Designing a minibinder against an integron gene cassette protein

Our target is a bacterial integron gene cassette protein, or possibly one domain of it.

The target sequence: MATKNQIKIFCSTDLTSGGNLSSQRVEETLNLNVARWQAAGEDNHDITIEKVEMRLDVQCVTAQRQAMFADFTIAAIVVVTYTLSERSE

Our starting design, a helical minibinder of 93 residues: MSSEEYLLIELKRYIKFAKDPFKELLEDNPVSKEDKKQVAKFAIKVAFKIAEKLVGDGDLEELKEKLEKKVEDEIEDLDELEEWVDSSDVEEQ

Here is the predicted structure of the unmutated complex.
């Protein structure tokens, strides 16, 4: 039987430019970090992810470029709900 | 009002705007005190990244260090950070 639900938080931010508003790099970073964490496990236990929740903050940073494009900062946090189980050995 | 005071006002506005979505997610989950502090430190880091973009370098690095130290020593979550950003430390007199 799995353990009680536990919480792990991941955070990532990016600054885009040239009027580009894309969360792709933030999403890729968060996905990679979650995957690496899950693969490593905790205290010789396997990690089972039960739920993933994300919140995104996007703010326009006014950079006065002659091309009249804004920059954006993108910040996200991810809350992972997970359980631990002993590794089969 | 000095340019540093004006920048502090703008920095507080950025932090205040960011906190609501993150606070809502944290409140819906059984997060630890360290988790709340982790997110508060992250929000400050993002705000200083924005501030550096707007103004350039110089005195912002000292202000960033001071604010980060304050968060590490005194502010445990986004609610406390919001109280700090909403404080009247820019009041006249």
């Amino acid at each position: 039987m799995a353990t009680k639900n536990q919480i792990k938080i991941f955070c990532s931010t990016d600054l885009t430019s040239g009027g580009n508003l894309s969360s792709q790099r933030v999403e890729e970073t968060l996905n990679l970090n979650v995957a690496r964490w899950q693969a490593a496990g905790e205290d010789n236990h396997d990690i089972t992810i039960e739920k993933v929740e994300m919140r995104l903050d996007v703010q326009c940073v006014t950079a006065q470029r002659q091309a009249m494009f804004a920059d954006f900062t993108i910040a996200a946090i991810v809350v992972v709900t997970y359980t631990l189980s002993e590794r089969s050995e | 009002m000095s340019s540093e005071e004006y920048l502090l006002i703008e920095l507080k506005r950025y932090i205040k705007f960011a906190k609501d979505p993150f606070k809502e997610l944290l409140e819906d989950n059984p997060v630890s005190k360290e988790d709340k502090k982790q997110v508060a430190k992250f929000a400050i880091k993002v705000a200083f990244k924005i501030a550096e973009k707007l103004v350039g370098d110089g005195d912002l690095e000292e202000l960033k260090e001071k604010l980060e130290k304050k968060v590490e020593d005194e502010i445990e979550d986004l609610d406390e950070l919001e109280e700090w950003v909403d404080s009247s430390d820019v009041e006249e007199q």

The site is mostly a surface of beta strands. Ile7, Ile9, Cys11, Ala75, Ile77 and Val79 give the target a nonpolar patch, bordered by Thr13, Glu53, Arg55, Asp57 and Gln59, with Val61 and Asp71 in nearby loops. The binder meets it with its first two helices and the loop between them. Nothing here is measured in a lab: the structures are computed, and each effect is judged from the predicted interface. A script chooses the mutations, and each candidate is built on, and compared with, the best so far, our working design.

1. The Phe42Leu/Ile50Phe variant is predicted to leave this binder less able to bind the target. Both positions lie on helix 2. Leu42 still touches the target's Cys11, Ser12 and Thr13, but misses Ala75 and Ile77, which the ring reached. Phe50 adds contacts with the target's Leu15 and Asp71, while the binder shifts and its Tyr14 loses a backbone hydrogen bond to Gln59. Perhaps the bulk is now in the wrong place. We keep the starting design.

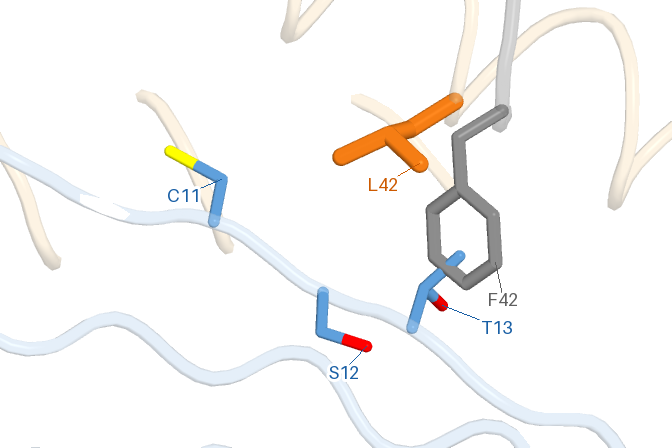
Phe42Leu by target Cys11, Ser12 and Thr13, with the old binder laid onto the new pose; old side chains are gray, new ones orange and target residues blue. Each close-up shows one of several predicted models, with close polar atoms joined by dashes; some don't hold up in repeat predictions, and the text doesn't count them.

2. Basically, Ala18Glu/Leu25Met/Asp35Met pushes predicted binding sharply downward. No reliable complex emerges, so we can only reason from the old contacts. On helix 1, Leu25 rested on a patch including the target's Ile77 and Val79, and Ala18 just brushed Asp57, where a glutamate could be repelled. Asp35, on helix 2, lay against the target's Ile9. Any of the three mutations could be responsible.

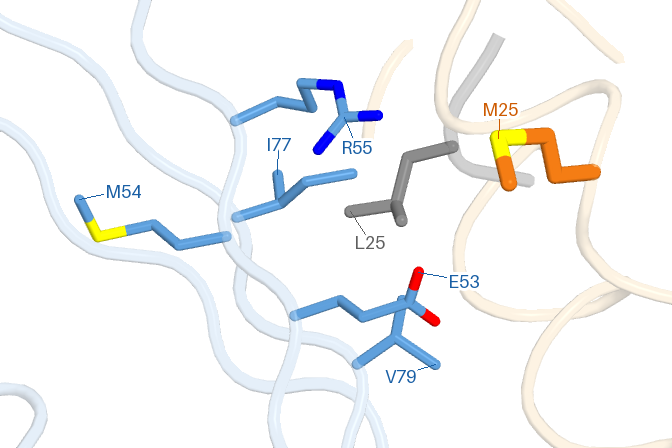
Leu25Met laid onto the earlier pose, with target Glu53, Met54, Arg55, Ile77 and Val79.

3. The binder with Leu26Phe/Ile50Val is computed to underperform the working design by a wide margin. Loop residue Leu26 leaned on the target's Ile77, and Ile50 on Val61 and Thr73. The ring may crowd the loop, but without a trustworthy pose we cannot separate that from the trimming at position 50.

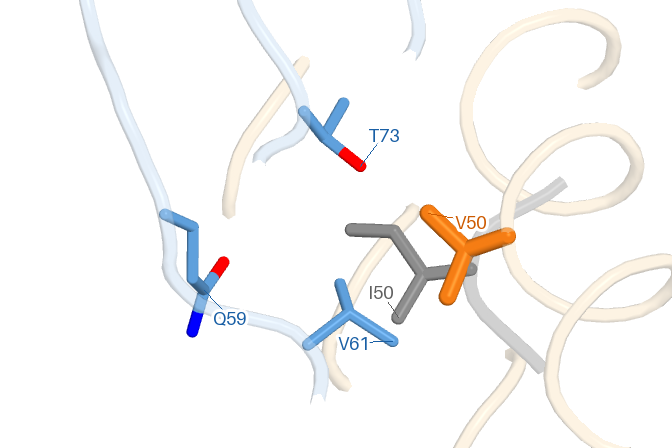
Ile50Val with target Gln59, Val61 and Thr73.

4. Upon Pro30Ala/Asp35Ile/Leu54Phe, the modelled complex forms far less readily. The original residues touched the target's Ile7, Ile9 and Val61, respectively. Nonpolar replacements sound reasonable for such partners, yet the binder finds no convincing placement. Losing proline may loosen the loop, or the new side chains on helix 2 may fit poorly.

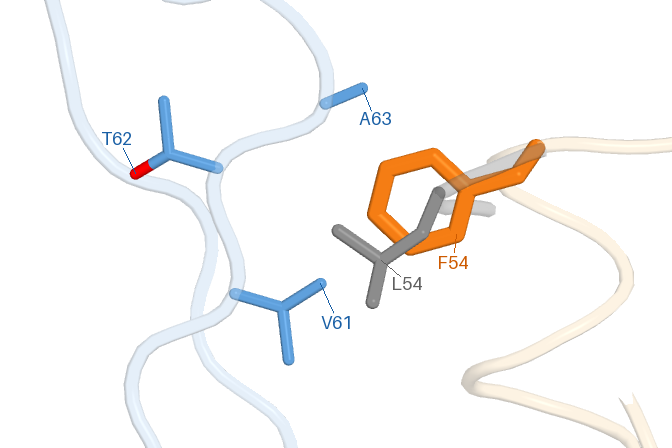
Leu54Phe with target Val61, Thr62 and Ala63.

5. The Gln38Asn/Asp89Leu variant is expected to leave the binder better able to bind. Curiously, neither new residue holds a steady target contact. Shortening Gln38, on helix 2, gives up a hydrogen bond to the backbone of the target's Ile9, and position 89, on helix 4, had no lasting contact to lose. But the pose shifts: the binder's Arg13 now forms a salt bridge with the target's Asp57, and Tyr14 hydrogen-bonds to the same residue. The benefit may come from this reseating, though the contacts don't tell us which mutation causes it. This becomes our working design.

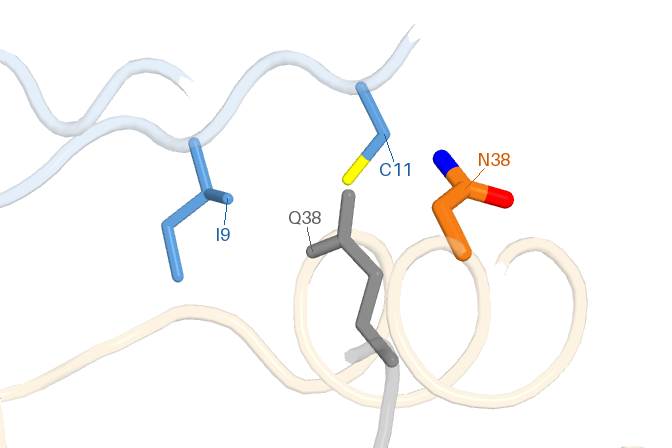
Gln38Asn with target Ile9 and Cys11.

6. Phe17Tyr/Leu25Arg drives predicted binding steeply downward. In the reseated helix 1, Phe17 spreads across the target's Arg55, Leu56, Asp57, Ala75 and Ile77, while Leu25 touches Ile7. Tyr17 keeps only Arg55, and Arg25 finds no stable partner. The binder moves, and its Tyr14 loses hydrogen bonds to Asp57 and Gln59. A hydroxyl and a charge are both costly to bury, which may explain the retreat.

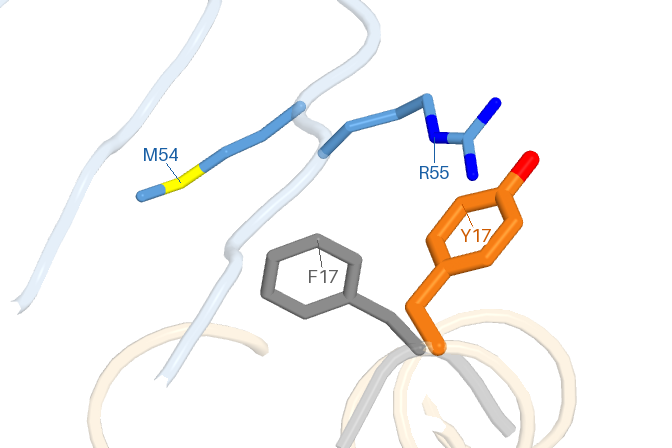
Phe17Tyr by target Met54 and Arg55, with the old binder laid onto the new pose.

7. The binder with Lys49Gln/Lys53Tyr roughly matches the working design in the predictions. On helix 2, Gln49 hydrogen-bonds to the target's Thr13, which the lysine simply lay against. Tyr53 trades a salt bridge with the target's Asp71 for a hydrogen bond, and extends its packing to Leu15, Thr62 and Ala63. The exchanges seem to balance, so both lysines stay.

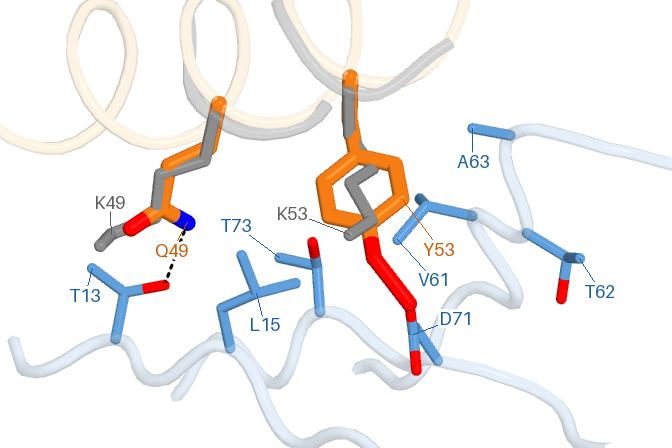
Lys53Tyr and Lys49Gln with target Thr13, Leu15, Val61, Thr62, Ala63, Asp71 and Thr73.

8. Upon Glu10Val/Asn29Gln, the complex is predicted to form about as readily. Glu10, on helix 1, only grazed the target's Gln59, and valine makes no lasting contact. In the loop, Gln29 rests on the target's Ile7 just as asparagine did. Elsewhere, the binder's Asp20 gains a salt bridge with Arg55 while Tyr14 loses its hydrogen bond to Gln59. Both mutated positions look tolerant, and we carry neither change forward.

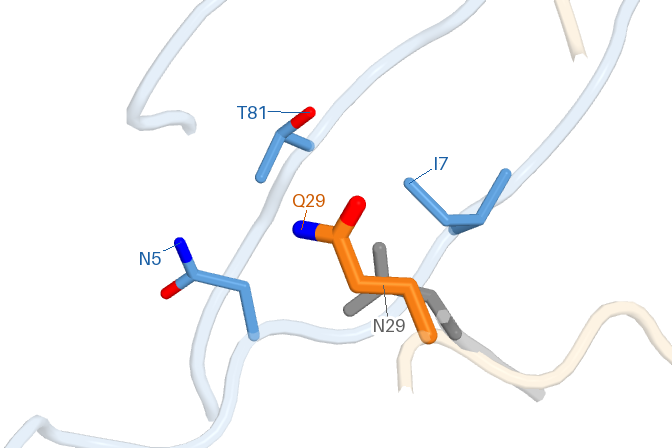
Asn29Gln with target Asn5, Ile7 and Thr81.

9. The Val31Ile/Phe42Met variant is thought, from the modelling, to be less able to bind. Loop residue 31 touches the target's Ile7 and Ile9 either way. Met42 keeps Cys11, but swaps Ser12 and Ala75 for Thr13 and Ile77. Its helix 2 neighbours also lose their footing, Val39 on the target's Ile9 and Cys11, and Val46 on Ala75. A flexible methionine may seat this helix less well than a ring, although the mutations aren't separated.

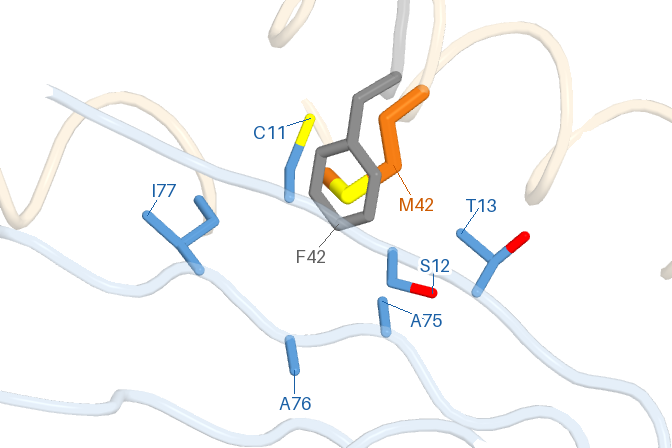
Phe42Met with target Cys11, Ser12, Thr13, Ala75, Ala76 and Ile77.

10. Basically, Phe22Tyr/Asn29Tyr/Lys45Arg sends computed binding a long way down. Phe22, on helix 1, covered the target's Glu53, Arg55, Ile77 and Val79; Asn29 touched Ile7; and Lys45, on helix 2, touched Thr13. Burying a hydroxyl at position 22 is one plausible cost, and crowding at 29 another, but there is no dependable pose to check.

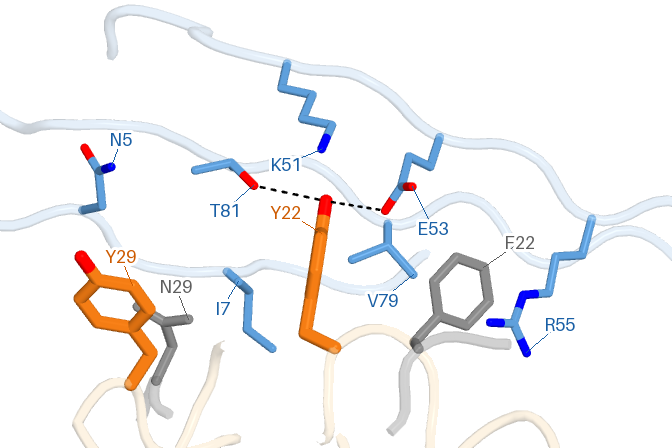
Phe22Tyr and Asn29Tyr with target Asn5, Ile7, Lys51, Glu53, Arg55, Val79 and Thr81.

11. The binder with Ala18Met/Leu25Phe is predicted to fall far short of the working design. Both new residues make contacts: Met18 settles on the target's Ile77, and Phe25 leaves Ile7 for Glu53, Arg55 and Val79. Meanwhile, the binder's Arg13 loses its salt bridge to Asp57, and Phe17 comes off Arg55 and Ala75. The extra bulk seems to lever helix 1 away from more useful interactions.

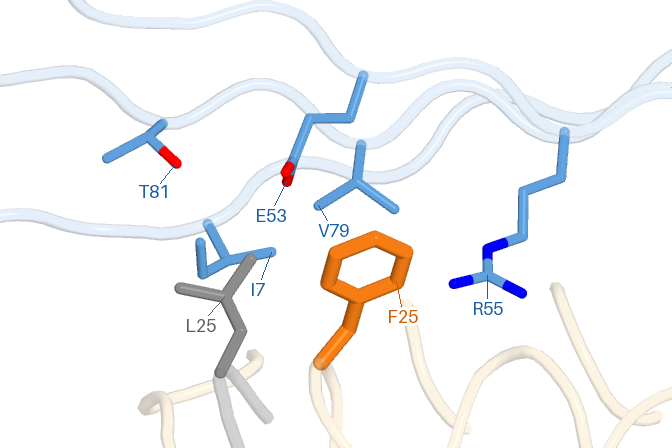
Leu25Phe with target Ile7, Glu53, Arg55, Val79 and Thr81.

12. Upon Leu25Ala/Lys49Arg/Lys53Leu, the modelled complex forms much less readily, with no credible pose. Alanine shortens the side chain that met the target's Ile7, arginine alters the one by Thr13, and leucine cannot pair with Asp71. Since candidate 7 tolerated losing that salt bridge, the charge alone is an unlikely explanation. Notice that position 25 is involved again.

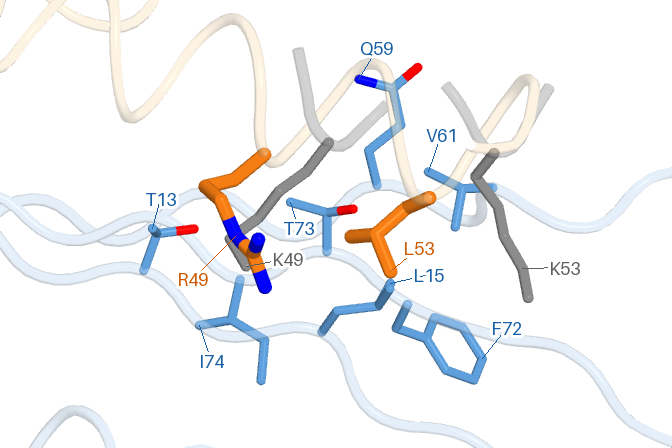
Lys53Leu and Lys49Arg laid onto the earlier pose, with target Thr13, Leu15, Gln59, Val61, Phe72, Thr73 and Ile74.

13. The Pro21Ala/Val46Thr/Ile50Ala variant is expected to be better able to bind the target. Ala21 keeps proline's contact with the target's Arg55 and should suit helix 1 better. Thr46, much like valine in shape, gives up the target's Ala75 but adds a hydrogen bond to Thr13. Ala50 only skims Val61 and Thr73, where isoleucine packed. The binder's Glu24 also gains a salt bridge with Arg55, while Tyr14 lets go of Asp57. We cannot divide the credit, and all three mutations enter the working design.

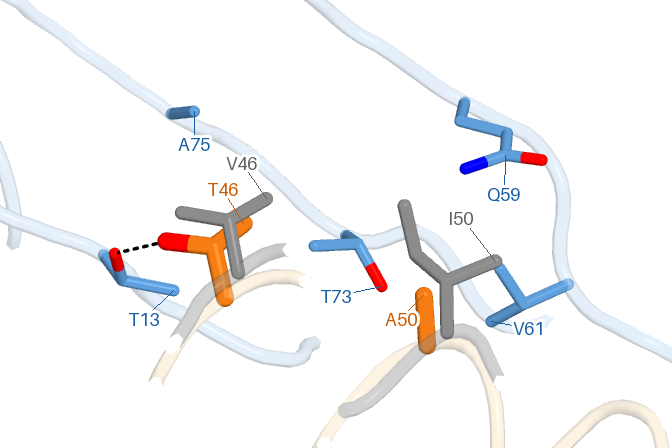
Val46Thr and Ile50Ala with target Thr13, Gln59, Val61, Thr73 and Ala75.

14. Phe17Lys/Asn29Gln pushes predicted binding strongly downward. Lys17 makes a salt bridge with the target's Asp57 and a hydrogen bond to Gln59, but abandons the ring's broad footprint, including Ala75 and Ile77. The binder's Arg13 loses its own bridge to Asp57 as well. Gln29 still touches the target's Ile7 and was tolerated in candidate 8, so losing Phe17 is the likelier cause.

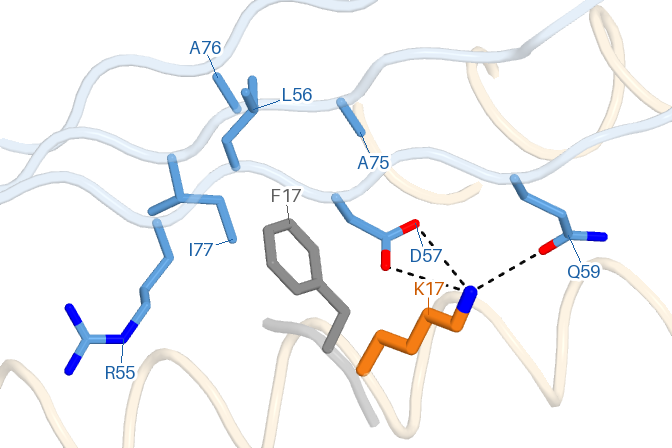
Phe17Lys with target Arg55, Leu56, Asp57, Gln59, Ala75, Ala76 and Ile77.

15. The binder with Arg13Lys/Leu54Lys underperforms the working design in the computation. Lys13 keeps the positive charge but not the salt bridge to the target's Asp57, perhaps for want of arginine's reach. On helix 2, Lys54 hardly meets the target's Val61, a natural partner for leucine. The bridge from the binder's Glu24 to Arg55 disappears too.

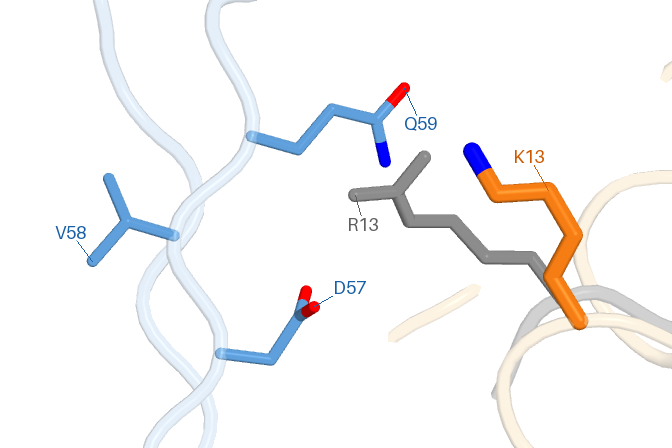
Arg13Lys with target Asp57, Val58 and Gln59.

16. Upon Val39Phe/Phe42Tyr, the complex is predicted to form far less readily. Phe39 adds the target's Ile77 to its contact with Cys11. Tyr42 makes a backbone hydrogen bond with Thr13, but leaves Ala75 and Ile77. The binder's Asp35 loses both a salt bridge to the target's Lys8 and a hydrogen bond to the Ile9 backbone. Two rings a helical turn apart may be more than this surface can accommodate.

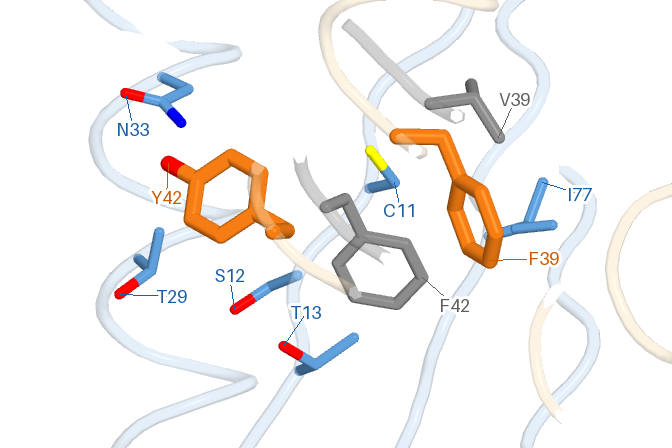
Phe42Tyr and Val39Phe by target Cys11, Ser12, Thr13, Thr29, Asn33 and Ile77, with the old binder laid onto the new pose.

17. The Phe42Leu/Ala50Ser variant is expected to leave the binder about as able to bind. Leu42 exchanges the target's Ala75 for Thr13 and this time keeps Ile77. Where alanine was barely in contact, Ser50 hydrogen-bonds to the target's Gln59 and Thr73. Leucine can evidently serve at 42 in this setting, which casts suspicion on the bulky Phe50 in candidate 1, though serine could be offsetting a cost. The working design stands.

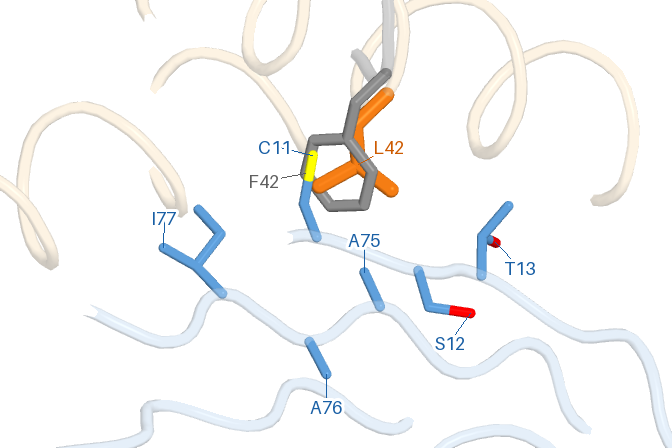
Phe42Leu with target Cys11, Ser12, Thr13, Ala75, Ala76 and Ile77.

18. Basically, Glu27Met/Asn29Asp moves predicted binding nowhere. Met27 drops the loop's salt bridge with the target's Lys51, and Asp29 touches Ile7 as asparagine did. That bridge is probably exposed to water and worth little. Neither mutation is kept.

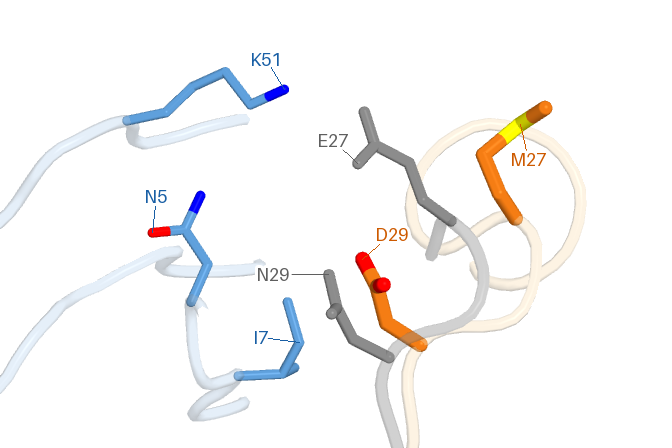
Asn29Asp and Glu27Met with target Asn5, Ile7 and Lys51.

The best design overall is candidate 13, carrying Pro21Ala/Gln38Asn/Val46Thr/Ile50Ala/Asp89Leu. It is predicted to bind better than the start, with a confidently modelled interface.

Its sequence: MSSEEYLLIELKRYIKFAKDAFKELLEDNPVSKEDKKNVAKFAIKTAFKAAEKLVGDGDLEELKEKLEKKVEDEIEDLDELEEWVDSSLVEEQ

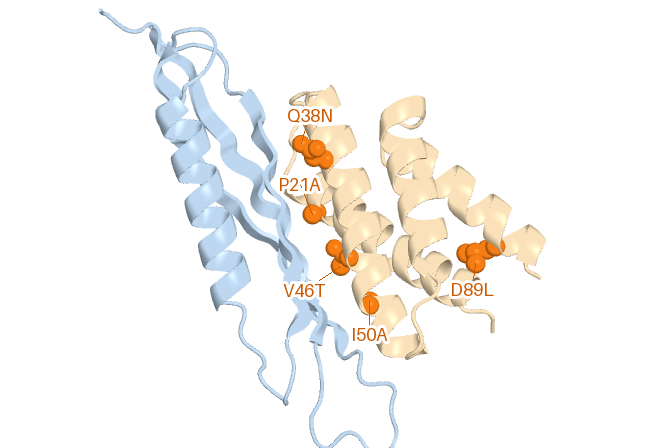
The whole final complex, with the target pale blue, the binder pale orange and side chains that differ from the start as orange spheres.

So what does this target want? Because mutations came in groups, the lessons are inferences. The predictions favor a nonpolar core of well-fitted side chains. On helix 1, that means Phe17 across the target's Arg55, Asp57, Ala75 and Ile77, with Phe22 by Ile9 and Leu25 by Val79; every candidate that replaces Leu25 fares much worse. On helix 2, it means a compact Val39 on the target's Cys11, phenylalanine or possibly leucine at 42, and Leu54 against Val61.

Around that core, the predictions favor matched polar partners, binder to target: Arg13 to Asp57, Glu24 to Arg55, Asp35 to Lys8 and the Ile9 backbone, and Thr46 to Thr13. They go with alanine at binder position 21 and a small alanine or serine at 50, and allow some freedom at 10, 27, 29, 49 and 53. They argue against added bulk at 18, 39 and 50, and against hydroxyls or charges replacing the core phenylalanines, even when the substitution brings a new contact of its own.